The target is a FimD/PapC C-terminal domain-containing protein from Enterobacter agglomerans, possibly just one domain of it.

Target sequence: MPTAGAIIPVKFKIRVGAKAIITLLQPDSTKVPFGSVVRISSDSGNEGIVDNDGKVYMSGLPPEGNLTVIGKTQSLKCPYHLIKNDEAHGLNFFTAKCK

The site consists mostly of beta strands, with nearby loops. It is met by a minibinder of 69 residues.

Starting design: SYEYYEKEYEFYKNGKMILRFVFESDDYISGVLYLYEDNKLKYAIFISDYKEVTIEYLFEILREKGFIN

Predicted starting complex, target first:
Amino acid sequence: MPTAGAIIPVKFKIRVGAKAIITLLQPDSTKVPFGSVVRISSDSGNEGIVDNDGKVYMSGLPPEGNLTVIGKTQSLKCPYHLIKNDEAHGLNFFTAKCK
Amino acid sequence: SYEYYEKEYEFYKNGKMILRFVFESDDYISGVLYLYEDNKLKYAIFISDYKEVTIEYLFEILREKGFIN
Repeated sequence: MPTAGAIIPVKFKIRVGAKAIITLLQPDSTKVPFGSVVRISSDSGNEGIVDNDGKVYMSGLPPEGNLTVIGKTQSLKCPYHLIKNDEAHGLNFFTAKCK
Repeated sequence: SYEYYEKEYEFYKNGKMILRFVFESDDYISGVLYLYEDNKLKYAIFISDYKEVTIEYLFEILREKGFIN
């Protein structure tokens, strides 16, 4: 049970598009660093944060487009194209190499 | 592409966020749980599970990660 100071606000957002766990590779094929912010390039309000394995959860993905990785020194552009997905419960898994 | 509702739960302790859970759920949970210590991200945990999202479910994860006892 929560104790003093804990507050749990609930927010709702309607999403249209795919859900995915995406492995992001830098141009040198190393993984994008932990804590990097990733944005759908056409939707500045749709962001995720990269885990310790170079992976990010994104929702509302168009069938193809670009992700933007907001780095400390520079941003990366990561093109992707979703191939027909039959993953369980609509969760896609793919890799995108950034430029 | 399908339309769905994405939810966000946030847990605060002493005015500092310790958990942010961004997810979609129907009969199955798909989402990500972000855990923070001292305003710094410590974990990003992907959730893909048949469990319903409840306060007790989130506390179980917090307890396993040592954020509460």

Binder strand 1 pairs with the target's backbone at K11, K13 and R15, while strands 3 and 4 cover target residues including I21, F34, I49 and Y57. All structures and outcomes here come from computational prediction, not from laboratory measurement. Each mutant is built on the running best, initially the starting design, and compared with it.

## Y9S and N14H

Binder Y9, on strand 1, grazes target I8 and P9, while loop residue N14 has no steady contact. Are Y9S and N14H together a gain or a loss for binding?

Seemingly a large loss in predicted binding. The mutant cannot be placed confidently on the target. Losing the aromatic ring may matter, but neither substitution is tested alone.

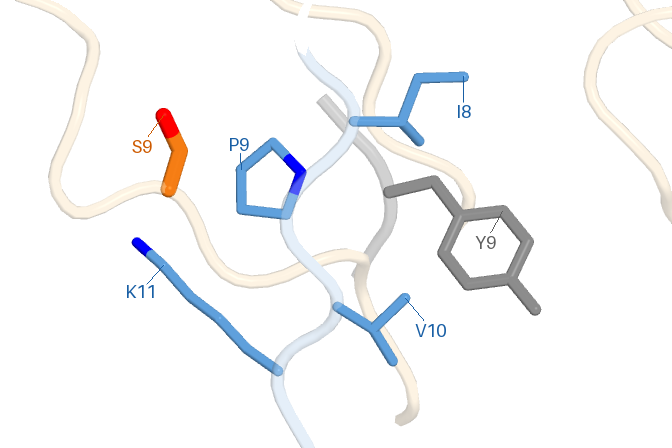
Y9S is laid onto the earlier pose beside target I8, P9, V10 and K11, with the old side chain gray, the new one orange and target residues blue. Throughout, dashed lines are the polar contacts of just the one model drawn; the text follows the consensus of the predictions, so the two can differ.

## E10R

Binder E10, on strand 1, lightly brushes target I7 and I8. If a mutant differs only by E10R, how does its affinity compare?

Predicted affinity is far lower. No reliable pose emerges, so contacts cannot explain the cost of this charge reversal.

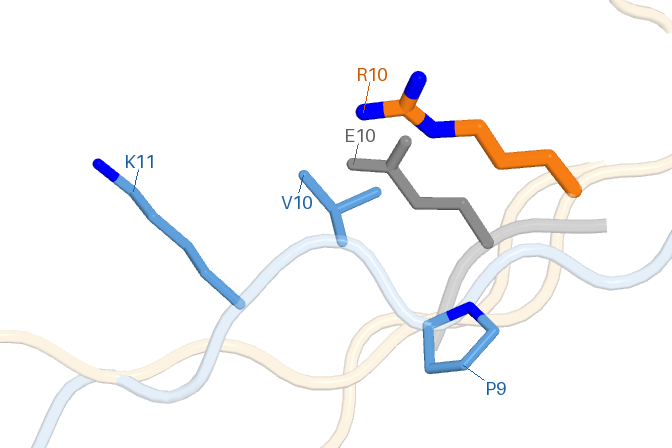
E10R is shown with target P9, V10 and K11.

## E6Y and Y9F

Binder E6 pairs with target K13's backbone, salt-bridges to R15 and hydrogen-bonds to S59; binder Y9 grazes target I8 and P9. Is the binder improved by E6Y with Y9F?

It appears not; predicted binding hardly changes. Y6 keeps the backbone bond and lies against target K11, K13 and R15, while F9 meets target P9 and F12. Binder E24 switches its salt bridge from target K19 to R15, perhaps offsetting the lost one.

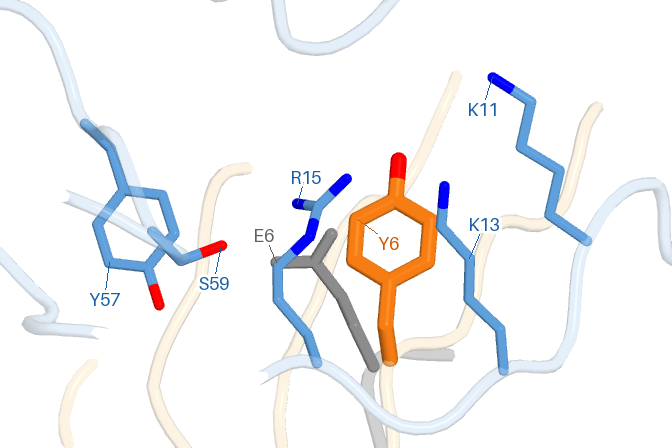
E6Y is shown with target K11, K13, R15, Y57 and S59.

## S30D

Binder S30, on strand 3, makes a backbone hydrogen bond to target Y57. Does S30D improve binding, or is it a liability?

Neither; it is predicted to be neutral. D30 keeps that bond, adding a salt bridge to target K19 and a hydrogen bond to H89. The cost of stripping water from the carboxylate may cancel these gains.

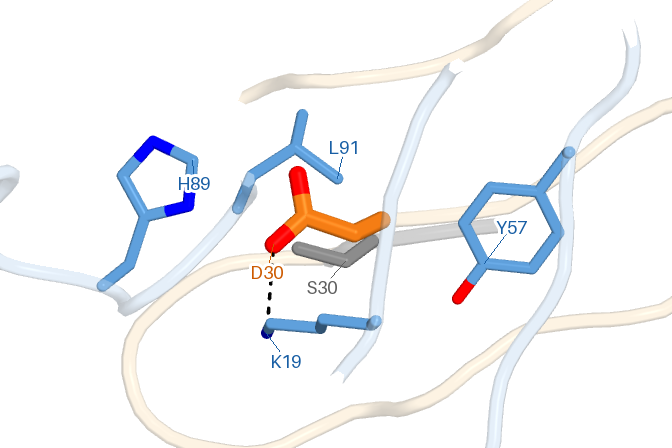
S30D is shown with target K19, Y57, H89 and L91.

## E3H and E24G

Binder E3, on strand 1, rests against target I14 and V16; binder E24, on strand 2, salt-bridges to target K19. How would binding shift with E3H and E24G?

It is predicted to weaken. H3 keeps only the V16 contact, and G24 has no steady partner. The missing salt bridge or glycine's flexibility could contribute, though the two substitutions cannot be separated.

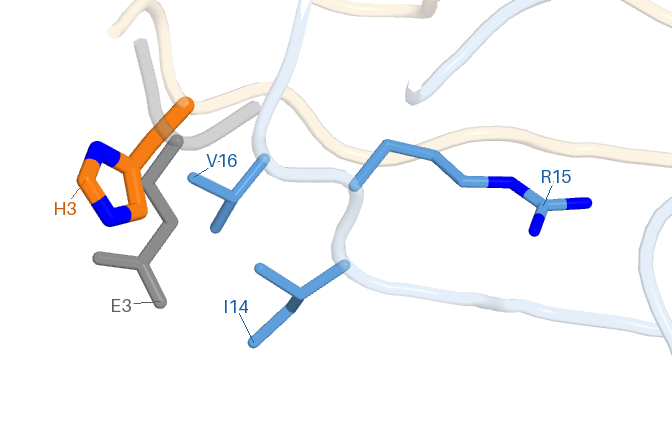
E3H is shown with target I14, R15 and V16.

## F11Y and A44V

Binder F11, on strand 1, skims target I7, and binder A44, on strand 4, touches target D51. Are F11Y and A44V a gain or a loss?

Seemingly a gain in predicted binding, and this mutant becomes the running best. Y11 settles against target I7, while V44 reaches target F34 as well as D51. Better hydrophobic packing at either position could be responsible.

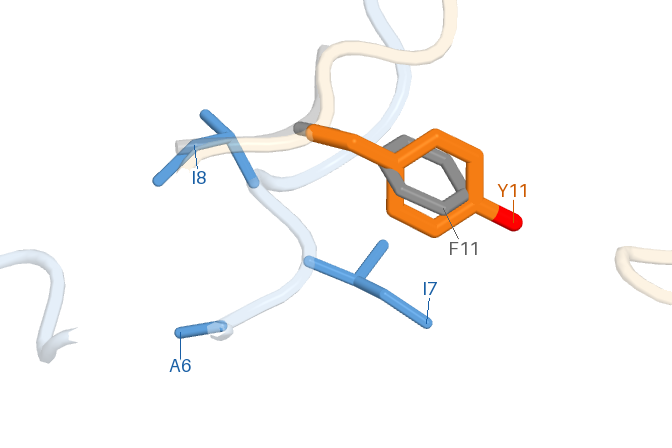
F11Y is shown with target A6, I7 and I8.

## Y11K

Binder Y11 now lies against target I7. Imagine changing only this residue, by Y11K: how does affinity compare?

Predicted affinity is lower. K11 finds no steady contact, the pose shifts, and binder Y4 loses its backbone pairing with target R15. Lysine probably covers the nonpolar isoleucine less well than a ring does.

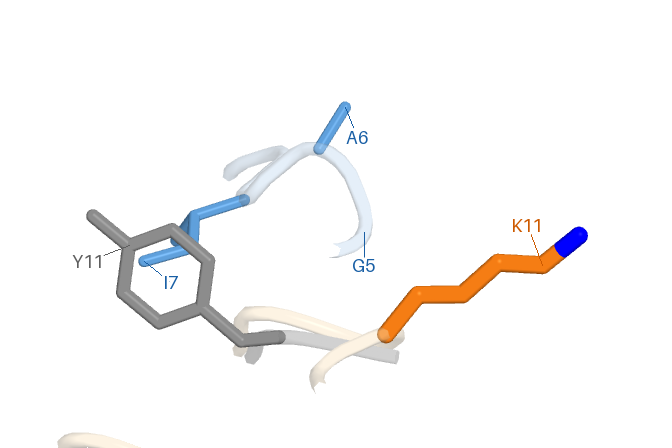
Y11K is shown with target G5, A6 and I7.

## Y9H and V44E

Binder Y9 currently has no steady contact, while V44 touches target F34 and D51. Is the binder improved by Y9H with V44E?

It appears not; predicted binding worsens greatly, with no dependable pose. Glutamate would plausibly repel target D51 and suit F34 poorly, but Y9H may share the blame.

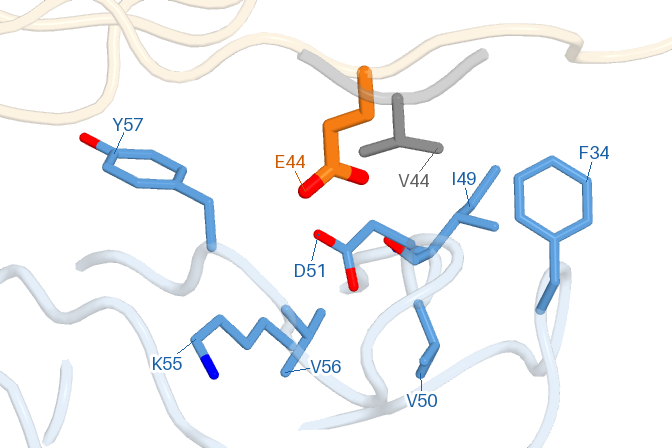
V44E is laid onto the earlier pose among target residues including F34, I49 and D51.

## F46L

Binder F46, on strand 4, nestles among target I21, D51, K55, V56 and Y57. Does F46L help binding, or is it a liability?

Neither; the prediction is about the same. L46 retains target I21, D51 and K55, and binder V44 picks up target V50. A smaller hydrophobic side chain seems sufficient, though the running best keeps F46.

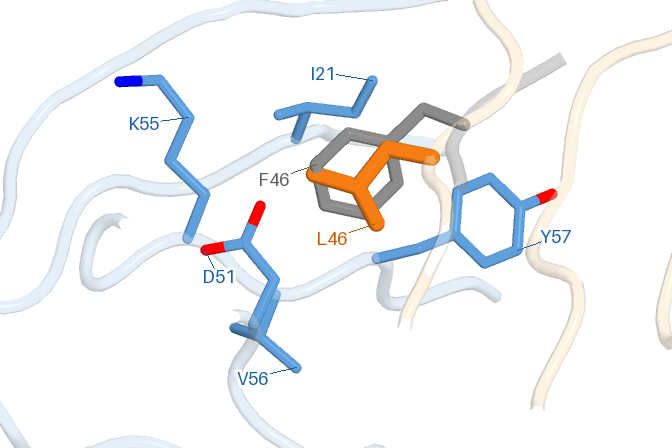
F46L is shown with target I21, D51, K55, V56 and Y57.

## E10R in another background

With Y11 and V44 in place, binder E10 pairs with the backbone of target I8. How would binding shift with E10R now?

It is predicted to strengthen, and R10 joins the running best. The backbone bond persists and binder Y4 gains contact with target G17, yet R10 sits near the like-charged target K11, so the contacts do not readily explain the gain. Perhaps a better-anchored strand now accommodates a substitution that failed earlier.

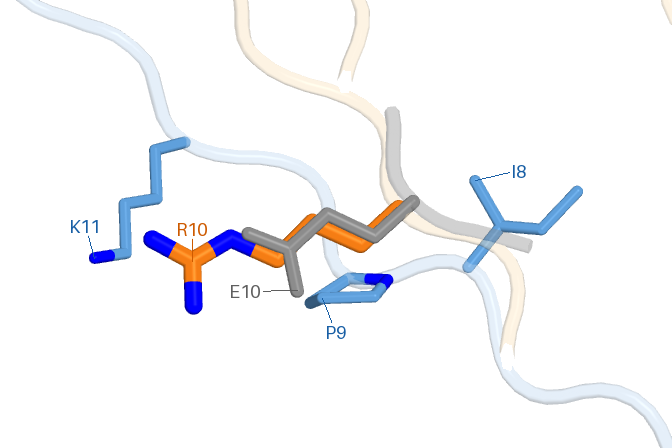
E10R is shown with target I8, P9 and K11.

## Y9H and Y11E

Binder Y9 now touches target V10, while binder Y11 contacts target A6 and hydrogen-bonds to T3. Are Y9H and Y11E a gain or a loss?

Seemingly a large loss in predicted binding. H9 only brushes target I8 and V10, E11 lies against target I8, and binder E8 loses its backbone bond to target K11. Replacing both tyrosines may loosen the strand pairing.

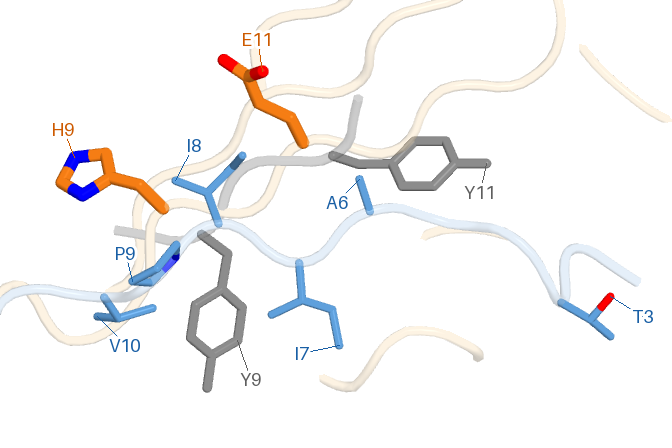
Y9H and Y11E are shown with target T3, A6, I7, I8, P9 and V10.

## E6Y and Y34N

Binder E6 bonds to target K13, R15 and S59. Binder Y34, on strand 3, covers target I49 and hydrogen-bonds to its backbone. How does affinity compare after E6Y and Y34N?

Predicted affinity is far lower. Y6 loses the salt bridge and S59 bond, N34 scarcely reaches I49, and binder Y4 sheds several contacts. Since E6Y was tolerated alongside Y9F, suspicion falls on Y34N, without proof.

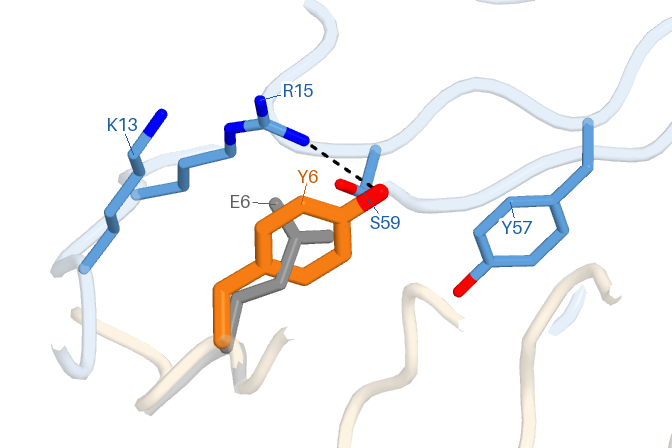
E6Y is shown with target K13, R15, Y57 and S59.

## L41F

Binder L41, on strand 4, leans on target F34. Is the binder improved by L41F?

It appears not; predicted binding worsens. F41 touches target F34, G35 and I49, but binder V44 loses its contact with F34. The larger ring may crowd out its neighbor.

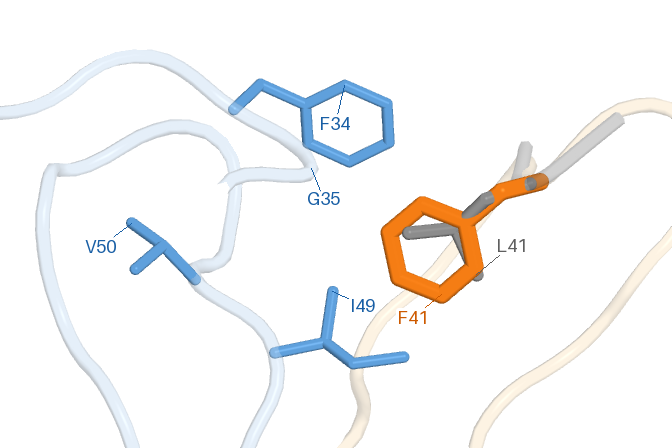
L41F is shown with target F34, G35, I49 and V50.

## E3R and E56S

Binder E3 touches target I14, and binder E56, on the helix, grazes target M1. Do E3R and E56S improve binding, or are they a liability?

Neither; the pair is predicted to be neutral. R3 contacts target I14 and V16, while S56 has no steady partner. Position 3 may pack through its side-chain carbons, whichever charge they carry.

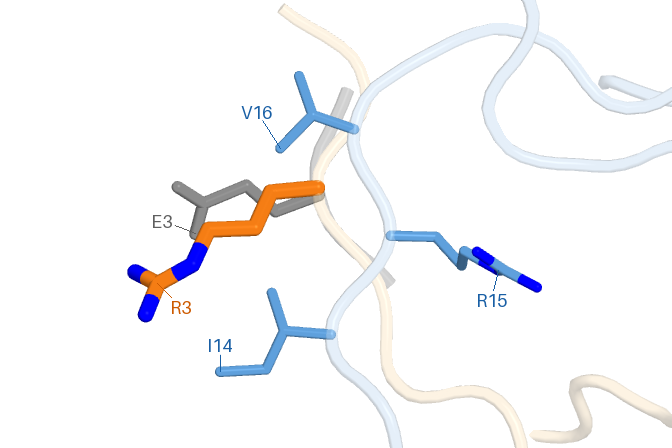
E3R is shown with target I14, R15 and V16.

## Y34S

Binder Y34 holds target I49 through packing and a hydrogen bond to its backbone. How would binding shift with Y34S alone?

It is predicted to weaken sharply. S34 loses the bond and makes only glancing contact with I49. Like asparagine, serine is probably too short to do either of tyrosine's jobs.

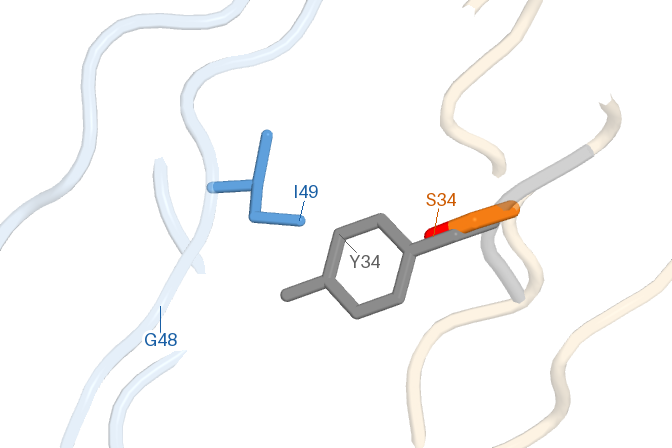
Y34S is shown with target G48 and I49.

## Y4F

Binder Y4, on strand 1, pairs with target R15, lies against R15, G17, K19 and S59, and hydrogen-bonds to the backbones of G17, A18 and G60. Is Y4F a gain or a loss?

Seemingly a loss in predicted binding. F4 keeps the strand pairing and most packing, but the bonds to G17, A18 and G60 vanish. Only the hydroxyl is removed, so its hydrogen bonding probably matters.

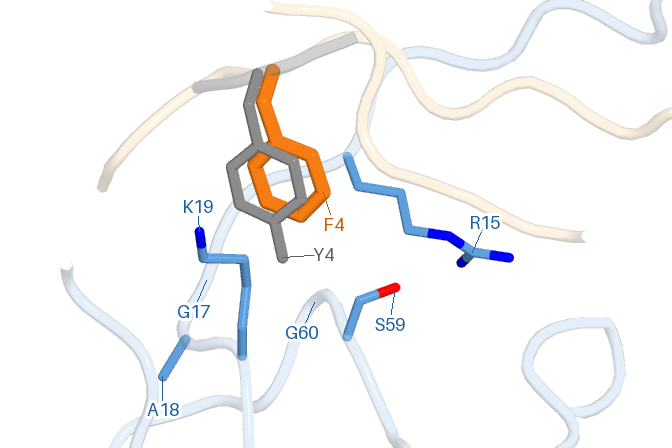
Y4F is shown with target R15, G17, A18, K19, S59 and G60.

## S48I

Binder S48, on strand 4, just reaches target L91. How does the affinity of a mutant differing only by S48I compare?

Predicted affinity is higher, and this becomes the running best. I48 fits against target I21, L91 and F93, while binder E24 and D49 gain packing with target K19 and H89, respectively. Isoleucine likely fills a hydrophobic patch that serine leaves uncovered.

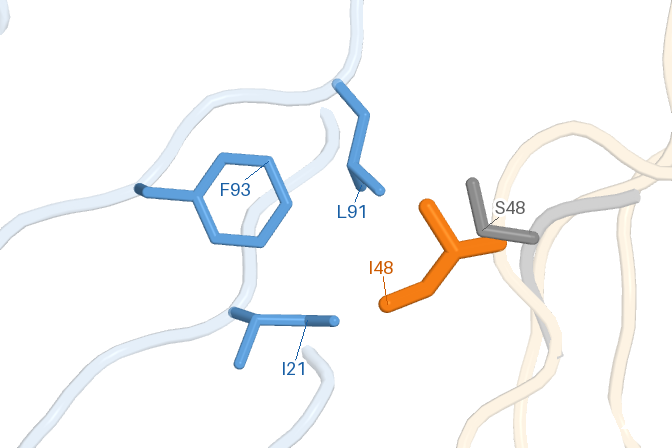
S48I is shown with target I21, L91 and F93.

## N14D

Binder N14 sits in a loop with no steady target contact. Is the binder improved by N14D?

It appears not; predicted binding is about the same. D14 also finds no steady partner, which probably explains why its charge matters little.

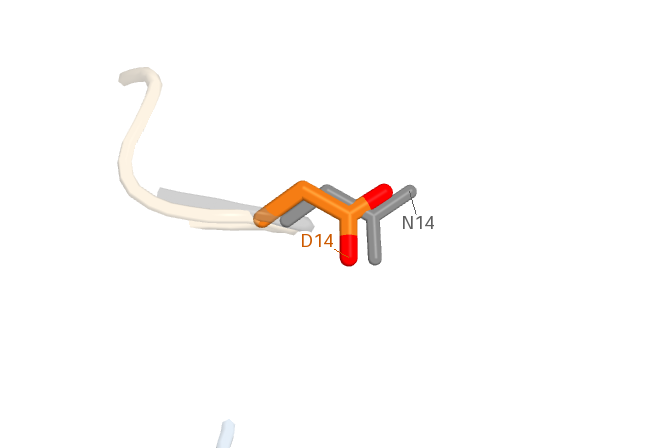
N14D is shown with no target residue close enough to draw.

## The overall best design

The overall best carries E10R, F11Y, A44V and S48I, and is predicted to bind far better than the starting design, with a confidently modelled interface.

Final sequence: SYEYYEKEYRYYKNGKMILRFVFESDDYISGVLYLYEDNKLKYVIFIIDYKEVTIEYLFEILREKGFIN

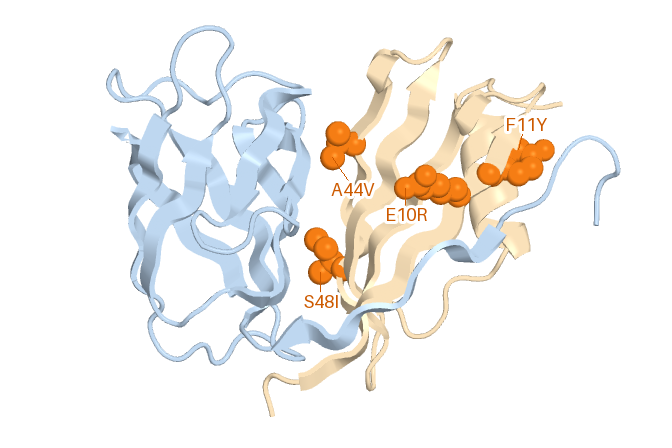
The whole final complex shows the target in pale blue, the binder in pale orange and the changed side chains as orange spheres.

## What this target wants

The predictions favor a binder strand that pairs with the target's backbone from I8 to R15, through binder positions 4, 6, 8 and 10. Tyrosine is preferred at binder positions 4 and 34, where it combines packing with hydrogen bonding to the target's backbone. Large aromatic rings appear to suit positions 9 and 11, while arginine at 10 helps only in the background carrying Y11 and V44.

On binder strand 4, the predictions favor hydrophobic side chains of fitting size: leucine at 41 and probably valine at 44 against target F34, phenylalanine or leucine at 46 near target I21, and isoleucine at 48 against target I21, L91 and F93.

They disfavor short polar residues at binder position 34, losing the hydroxyl at 4, lysine at 11 and phenylalanine at 41. Paired substitutions also cast doubt on serine or histidine at 9, glutamate at 11 or 44, and histidine at 3 with glycine at 24.